Side-chain edits at the interface of a nanobody with a DUF3224 protein

The target is a DUF3224 domain-containing protein from Thermocrispum agreste: MTDNTLTVQTWDEHIVSGSKGTPRVAHAHATYEYAGLIEGASIADALLYYAETGDDGDSTSFALERIEGTVEGRKGSFIVRHEYRISAATHHVSSTFTVVPGSATGELTGMTGSGTTSGSSQTMNYTFEPVFG

The starting binder is a nanobody (VHH): EVQLVESGGGLVQPGGSLRLSCAASDYTFFFANMGWYRQAPGKGREFVAAIKLNGDAEYADSVKGRFTISRDNSKNTVYLQMNSLRAEDTAVYYCAAKPPFSPDFDYWGQGTQVTVSS

Folding the sequences together gives this model.
């Protein structure tokens, strides 16, 4: 069984509202490569909340990610919505995500599902439970 | 407690070259951006160069064409090749980095002295 991993290929992040030392919002634009149940590449855009001290808090950070490739060998594309939790102390990142209804194309048309991501390195682990339409 | 450690500074004549290195103490710790800043005597810290995870680089105008930044992601190390050095390049050079989910350069080394004099 191939491990379910995603690997960060690019990560570009900057503050879009507020400033360092205050509650603030950043935008991150990222690209990933998937292996395992999902095989392919993706582009993600996140809006990230940072508290005054930079500590993590409630899950007010989120992203939309478009993935293109295969899921269990079925070719297509789909969009997922992530909700993030980030540990400022350990730099551990986790998310829960769901497939945006109606977003799947090709052989994935009608697919729904949910999953998780977690890790603190360039390669992160994911779970995904697809429901094919 | 990841630390950044610079090396490669020293005394060099005008027109000479130096190569700076900066390694993270835990090479498995992931940084999205790494870069170099410098501080000359009596001045504030100024941007020199930065490099993204994919290798895209940005340079201050004052060093374009003379300095080249590069990184080795497997060793979590960033380099600064400094050519055609001038007296105005004399400064303490600081390595800086930020992981993903961090919009600021919050990781800094202690600095390495570069002195350009004849």
């Amino acid at each position: 069984m191939t491990d379910n991993t995603l690997t960060v290929q690019t990560w570009d992040e900057h503050i879009v509202s507020g400033s360092k030392g205050t509650p603030r919002v950043a935008h991150a634009h990222a690209t990933y490569e998937y292996a395992g149940l999902i095989e392919g590449a993706s582009i993600a855009d996140a809006l990230l909340y940072y508290a005054e001290t930079g500590d993590d808090g409630d899950s007010t950070s989120f992203a939309l990610e478009r993935i293109e490739g295969t899921v269990e060998g079925r070719k297509g594309s789909f969009i997922v919505r992530h909700e993030y939790r980030i540990s400022a102390a350990t730099h551990h990142v986790s998310s829960t995500f769901t497939v945006v209804p109606g977003s799947a194309t090709g052989e994935l048309t009608g697919m729904t599902g949910s999953g998780t991501t977690s890790g603190s390195s360039q390669t992160m682990n994911y779970t995904f439970e697809p429901v094919f339409g | 407690e990841v630390q950044l450690v610079e090396s490669g500074g020293g005394l060099v004549q005008p027109g000479g070259s130096l190569r700076l290195s900066c390694a993270a103490s835990d090479y498995t710790f992931f940084f999205a951006n790494m870069g170099w800043y410098r501080q000359a005597p009596g001045k504030g810290r100024e941007f020199v160069a930065a490099i993204k995870l994919n290798g895209d680089a940005e340079y201050a105008d004052s060093v374009k064409g003379r300095f080249t930044i590069s990184r080795d992601n497997s060793k979590n190390t960033v380099y600064l090749q400094m050519n055609s050095l001038r007296a105005e390049d004399t400064a303490v050079y600081y390595c800086a980095a930020k992981p993903p989910f961090s919009p600021d350069f919050d990781y800094w080394g202690q600095g390495t002295q570069v002195t350009v004099s004849s």

The site lies mainly on the target's strands. In the starting design, the binder's CDR3 places F101 among target W11, L48, Y84, I86 and V93, and runs alongside target E13 and Y50. CDR1 meets target V8, W11 and H91 and the loop bearing S121 and Q122, while CDR2 lies near target T10 and D12.

All structures and binding effects described here are predictions, and none has been measured. Numbering is sequential along each chain and follows no antibody scheme. Each variant carries edits to the binder and is compared with its parent, the best design up to that point.

1. The edit Y107->K, in CDR3, reduces predicted binding. The parent's tyrosine rests against target H91 and forms a hydrogen bond with it, whereas the lysine variant cannot be placed reliably on the target. A flexible, charged chain is probably a poor substitute for a ring that offers histidine both a flat face and a polar group. Y107 is retained.

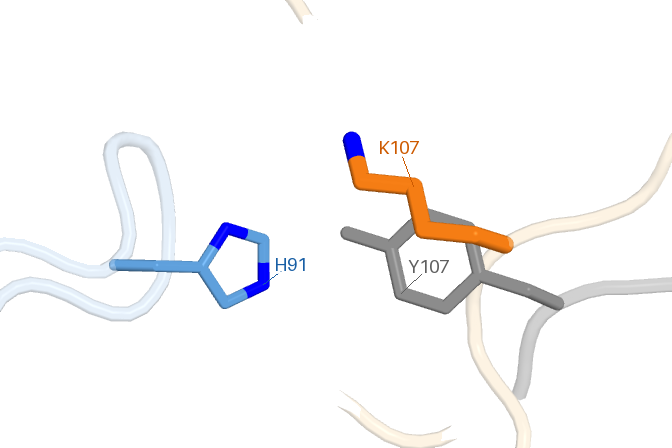
Y107->K near target H91, with the old side chain in gray, the new one in orange and the target residue in blue. Only one of the repeated predictions is pictured each time, with dashes for its possible hydrogen bonds; the text counts only contacts that most of the models share.

2. With F101->D, in CDR3, the variant is a far poorer predicted binder. The phenylalanine lies among target W11, L48, Y84, I86 and V93, and its backbone hydrogen-bonds to target E13 and Y50. The variant's pose is uncertain, so the explanation rests on the parent: aspartate would remove a large nonpolar surface and bring a charge into a hydrophobic pocket. The parent stands.

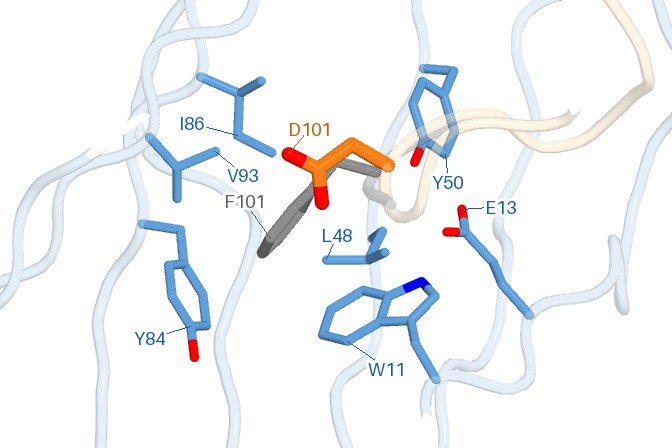
F101->D, with the variant laid onto the parent's pose, among target W11, E13, L48, Y50, Y84, I86 and V93.

3. P103->V, also in CDR3, is inferior by the score. Proline sits against target E13, I15 and Y50, and no dependable arrangement emerges for valine. Since both residues are nonpolar and similar in size, the loss may reflect the shape of the proline ring or its restraint on the backbone. The edit is discarded.

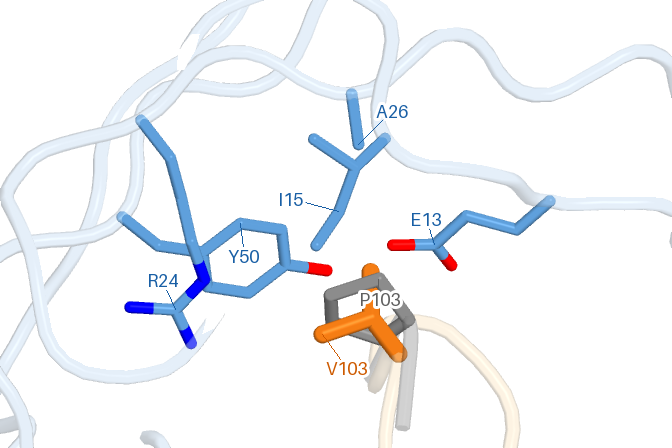
P103->V beside target E13, I15, R24, A26 and Y50.

4. The CDR3 edit P100->F improves predicted binding. Proline reaches only target W11; phenylalanine keeps that contact and extends to target V8, S121 and Q122, although binder F30 loses touch with V8. The larger ring appears to cover surface that proline leaves open. This variant becomes the parent.

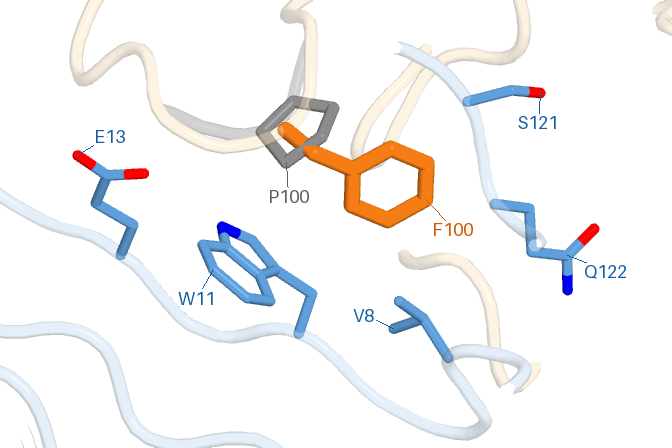
P100->F with target V8, W11, E13, S121 and Q122.

5. A32->T, in CDR1, gives a better predicted binder. Both side chains lie against target W11, and the contacts change elsewhere. Binder F100 moves from target S121 and Q122 to M124, binder F30 recovers target V8, and binder P103 gains contact with target E13, while the backbone of binder F101 loses its hydrogen bond to E13. The bulkier threonine may settle the nearby rings into a better fit. T32 is carried forward with F100.

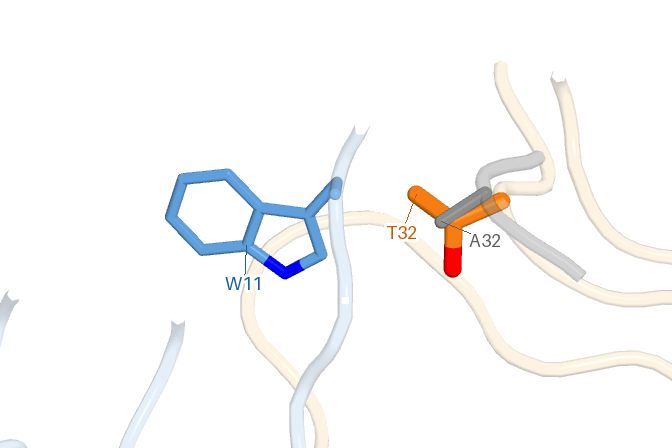
A32->T next to target W11.

6. With P103->E, in CDR3, predicted binding is greatly reduced. In this parent, proline touches target E13, H14, I15, A26 and Y50. Glutamate keeps only H14 and I15, adding a hydrogen bond to the I15 backbone. The hydrogen bonds from binder K98 to the target E13 backbone and from binder Y107 to target H91 disappear. Binder F100 exchanges target V8 for V93, and binder D104 gains a salt bridge with target K20. Together with the valine result, this suggests that proline's compact, rigid ring is worth more here than new polar contacts. P103 stays.

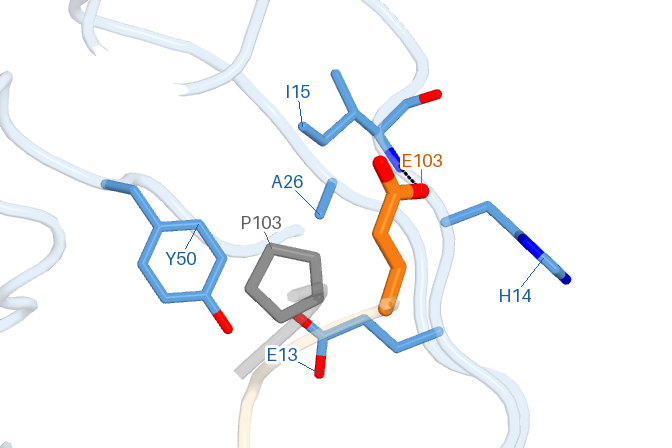
P103->E with target E13, H14, I15, A26 and Y50.

7. The variant combining N33->E in CDR1 with N54->D in CDR2 is superior by the score. Binder N33 only grazes target W11, and E33 has no lasting partner; binder position 54 rests on target T10 before and after. Binder F100 gains contact with target V93. Both edits add negative charge, but their own contacts do not explain the improvement, and neither can be credited alone. Both pass into the new parent.

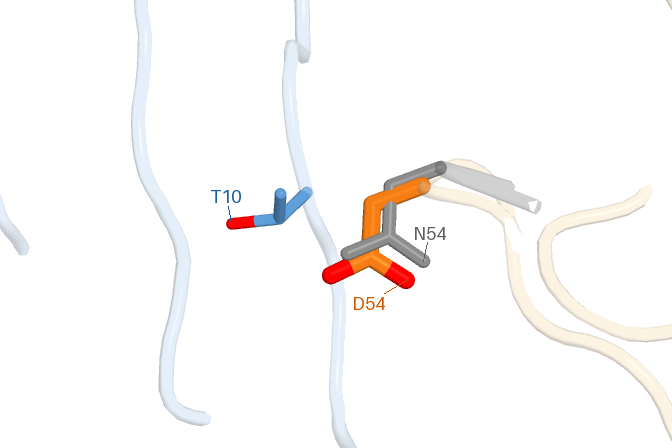
N54->D beside target T10.

8. Pairing D56->N in CDR2 with S102->N in CDR3 leaves predicted binding essentially unchanged. Binder position 56 has no stable contact in either form. At binder position 102, the backbone hydrogen bond to target E13 persists and another forms to target Y50. A position that binds through its main chain may be fairly indifferent to such an exchange of polar side chains. Neither edit is adopted.

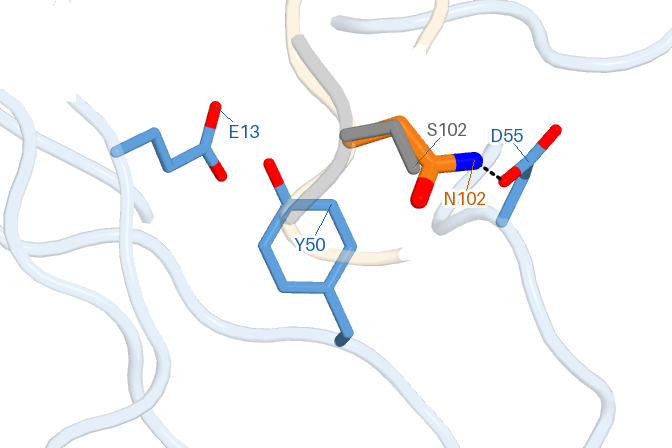
S102->N with target E13, Y50 and D55.

9. L53->T, in CDR2, yields a much poorer predicted binder. Leucine lies against target T10, whereas threonine instead forms a hydrogen bond to the backbone of target Q9. Binder K98 also loses its bond to the target E13 backbone. The new polar contact apparently fails to repay the loss of nonpolar packing on this strand, and the parent keeps L53.

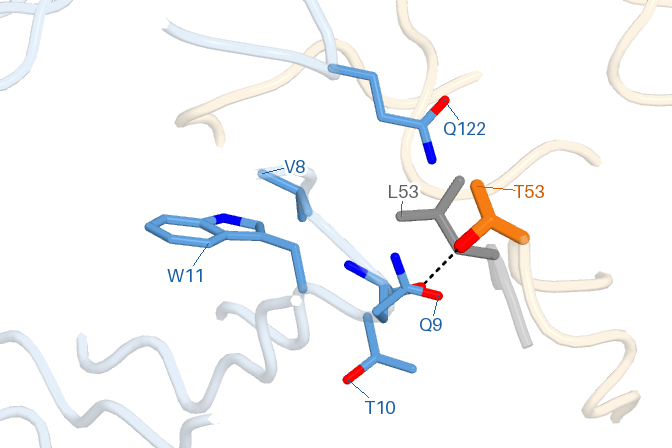
L53->T with target V8, Q9, T10, W11 and Q122.

10. The CDR1 edit F30->H sharply reduces predicted binding. Phenylalanine spans target V8, S121 and Q122, but histidine holds only Q122. Binder F100 leaves target V93 and M124 for S121 and Q122, and the bond from binder K98 to target E13 is again lost. The smaller, more polar ring seems both to cover its own patch less well and to let F100 drift from its hydrophobic partners. F30 is kept.

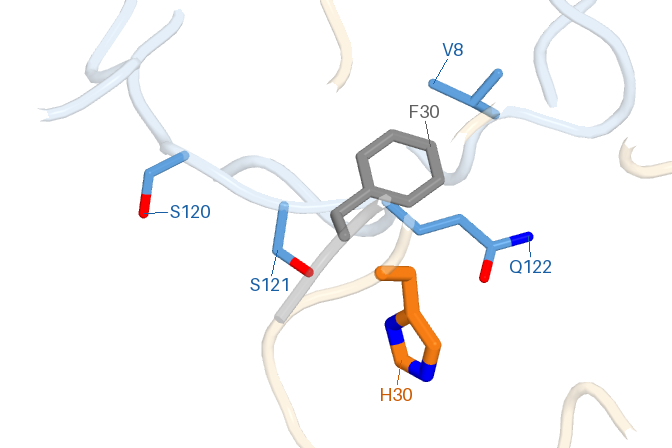
F30->H near target V8, S120, S121 and Q122.

11. F100->V, in CDR3, is far inferior by the score. The phenylalanine reaches target V8, W11, V93 and M124, while valine touches W11 alone, and binder K98 loses its bond to the target E13 backbone. Valine thus resembles the original proline in its limited reach, which implies that this position needs size as well as hydrophobicity. F100 remains.

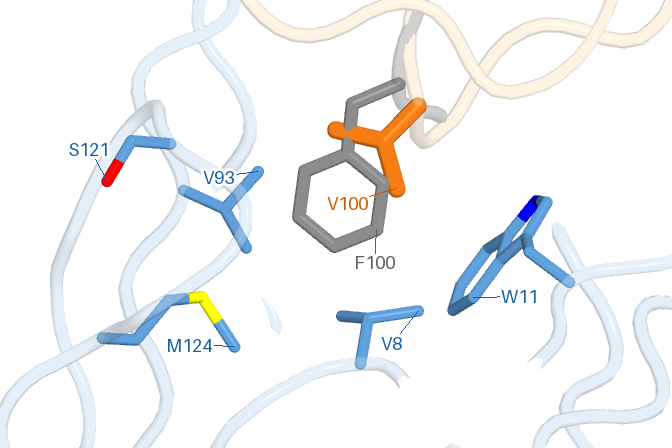
F100->V among target V8, W11, V93, S121 and M124.

12. After L53->I, in CDR2, predicted binding is about the same. Isoleucine preserves leucine's contact with target T10 and also touches target V8 and Q9, without evident benefit. Isoleucine branches at the beta carbon just as threonine does, so the earlier loss with threonine more likely arose from polarity or smaller size than from branching. The parent is not replaced.

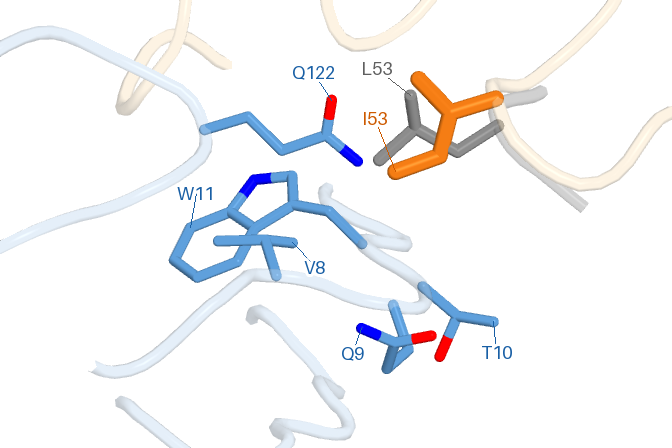
L53->I with target V8, Q9, T10, W11 and Q122.

13. Together, the CDR3 edits P99->I and D104->S make a far poorer predicted binder. Isoleucine still meets target H91, as proline does, but serine gives up the aspartate's contact with target K20, and the binder shifts on the target. Binder F29 leaves target H91, binder K52 loses its salt bridge with target D12, and binder D54 moves off target T10 to lie near the like charge of D12. Target E13 gains a backbone hydrogen bond from binder K52 and a salt bridge with binder K98, which apparently do not compensate. The loss cannot be assigned to either edit, and both are dropped.

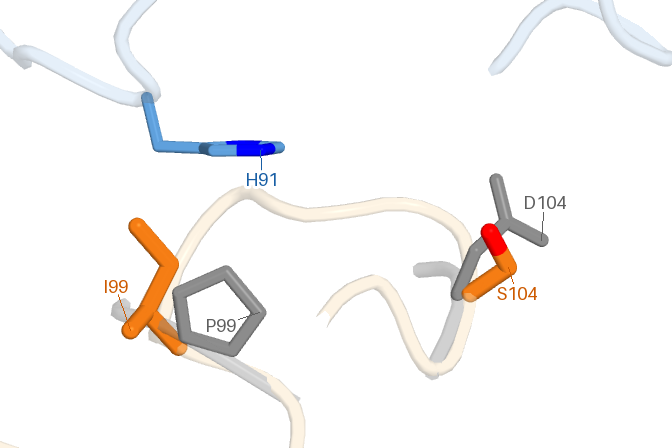
P99->I and D104->S, with the parent laid onto the new pose and target H91 drawn.

14. On its own, the CDR2 edit D56->N leaves predicted binding unchanged. Neither aspartate nor asparagine engages the target consistently, so the charge here seems to matter little. The result also suggests that variant 8 combined two roughly neutral edits. The parent keeps D56.

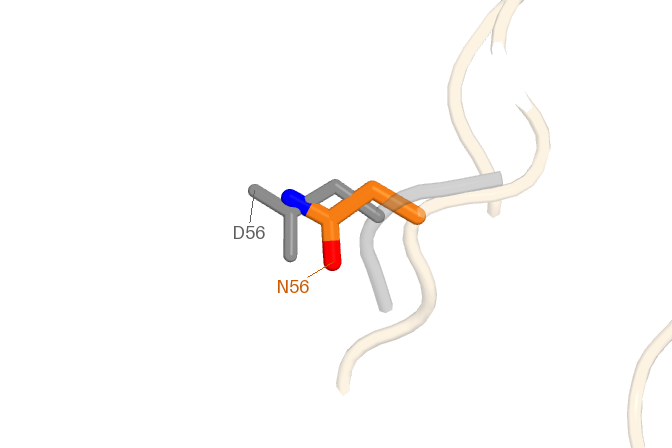
D56->N, with no target residue near enough to be drawn.

15. E58->D, in CDR2, is about level with the parent by the score. The edit shortens the side chain and preserves its charge, at a position with no persistent target contact before or after, which probably accounts for the lack of effect. It is not carried forward.

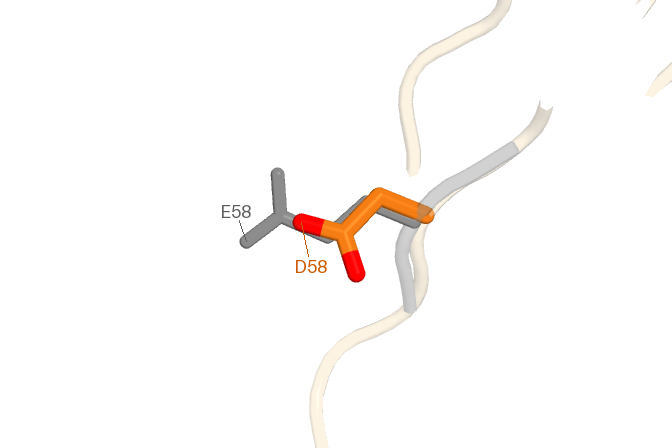
E58->D, with no target residue close enough to appear.

16. With P99->G, in CDR3, the variant is a comparable predicted binder. Glycine loses proline's contact with target H91, and binder P103 no longer touches target A26, so these contacts appear dispensable. The large loss in variant 13 is therefore unlikely to stem simply from removing proline; the bulk of isoleucine, the edit at position 104 or their combination remain possible causes. P99 is retained.

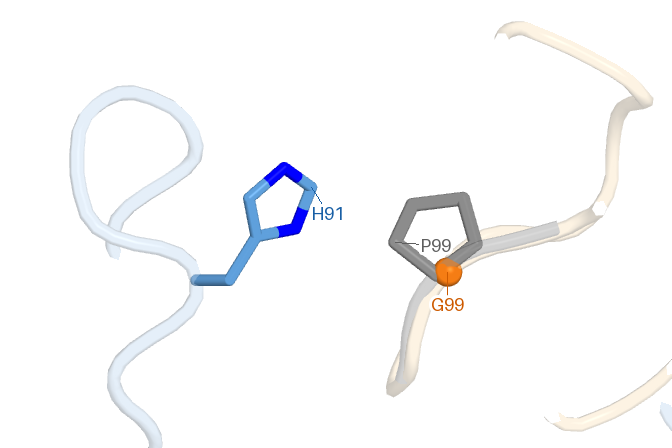
P99->G beside target H91.

The best design overall is variant 7, which carries A32->T, N33->E, N54->D and P100->F. It is a far better predicted binder than the starting nanobody, and its interface is modelled with confidence.

Its sequence is: EVQLVESGGGLVQPGGSLRLSCAASDYTFFFTEMGWYRQAPGKGREFVAAIKLDGDAEYADSVKGRFTISRDNSKNTVYLQMNSLRAEDTAVYYCAAKPFFSPDFDYWGQGTQVTVSS

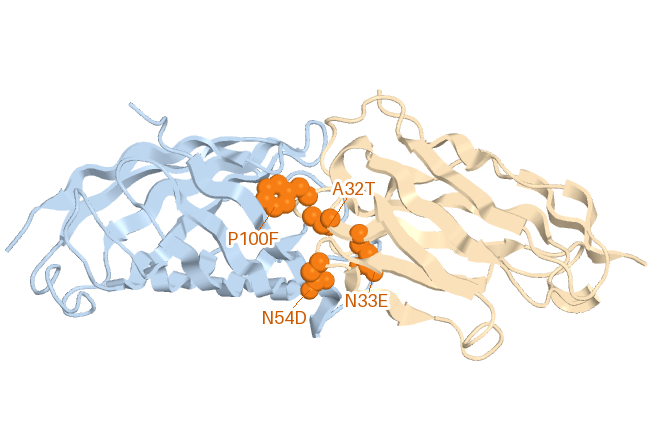
The final complex, with the target in pale blue, the binder in pale orange and the side chains that differ from the start as orange spheres.

The predictions favor a binder that brings large hydrophobic rings to the surface around target W11. Binder F101 occupies the pocket formed with target L48, Y84, I86 and V93, binder F100 extends to target V8, V93 and M124, and binder F30 covers target V8, S121 and Q122. Around this core, the preferred binder residues are proline at 103, tyrosine at 107 against target H91, leucine or isoleucine at 53 against target T10, and threonine over alanine at 32. Binder E33 and D54 are favored as a pair.

The predictions also tend to favor preserving the hydrogen bond from binder K98 to the target E13 backbone, which disappears in several of the poorest variants, although K98 itself is never edited. Binder positions 56, 58 and 102 tolerate the conservative edits tried, and 99 tolerates glycine. The edits to avoid are those that put a charge at 101, 103 or 107, valine at 100 or 103, or a smaller, more polar residue at 30 or 53, along with the combination of I99 and S104. In these models, an added hydrogen bond or salt bridge does not make up for the loss of well-fitted nonpolar packing.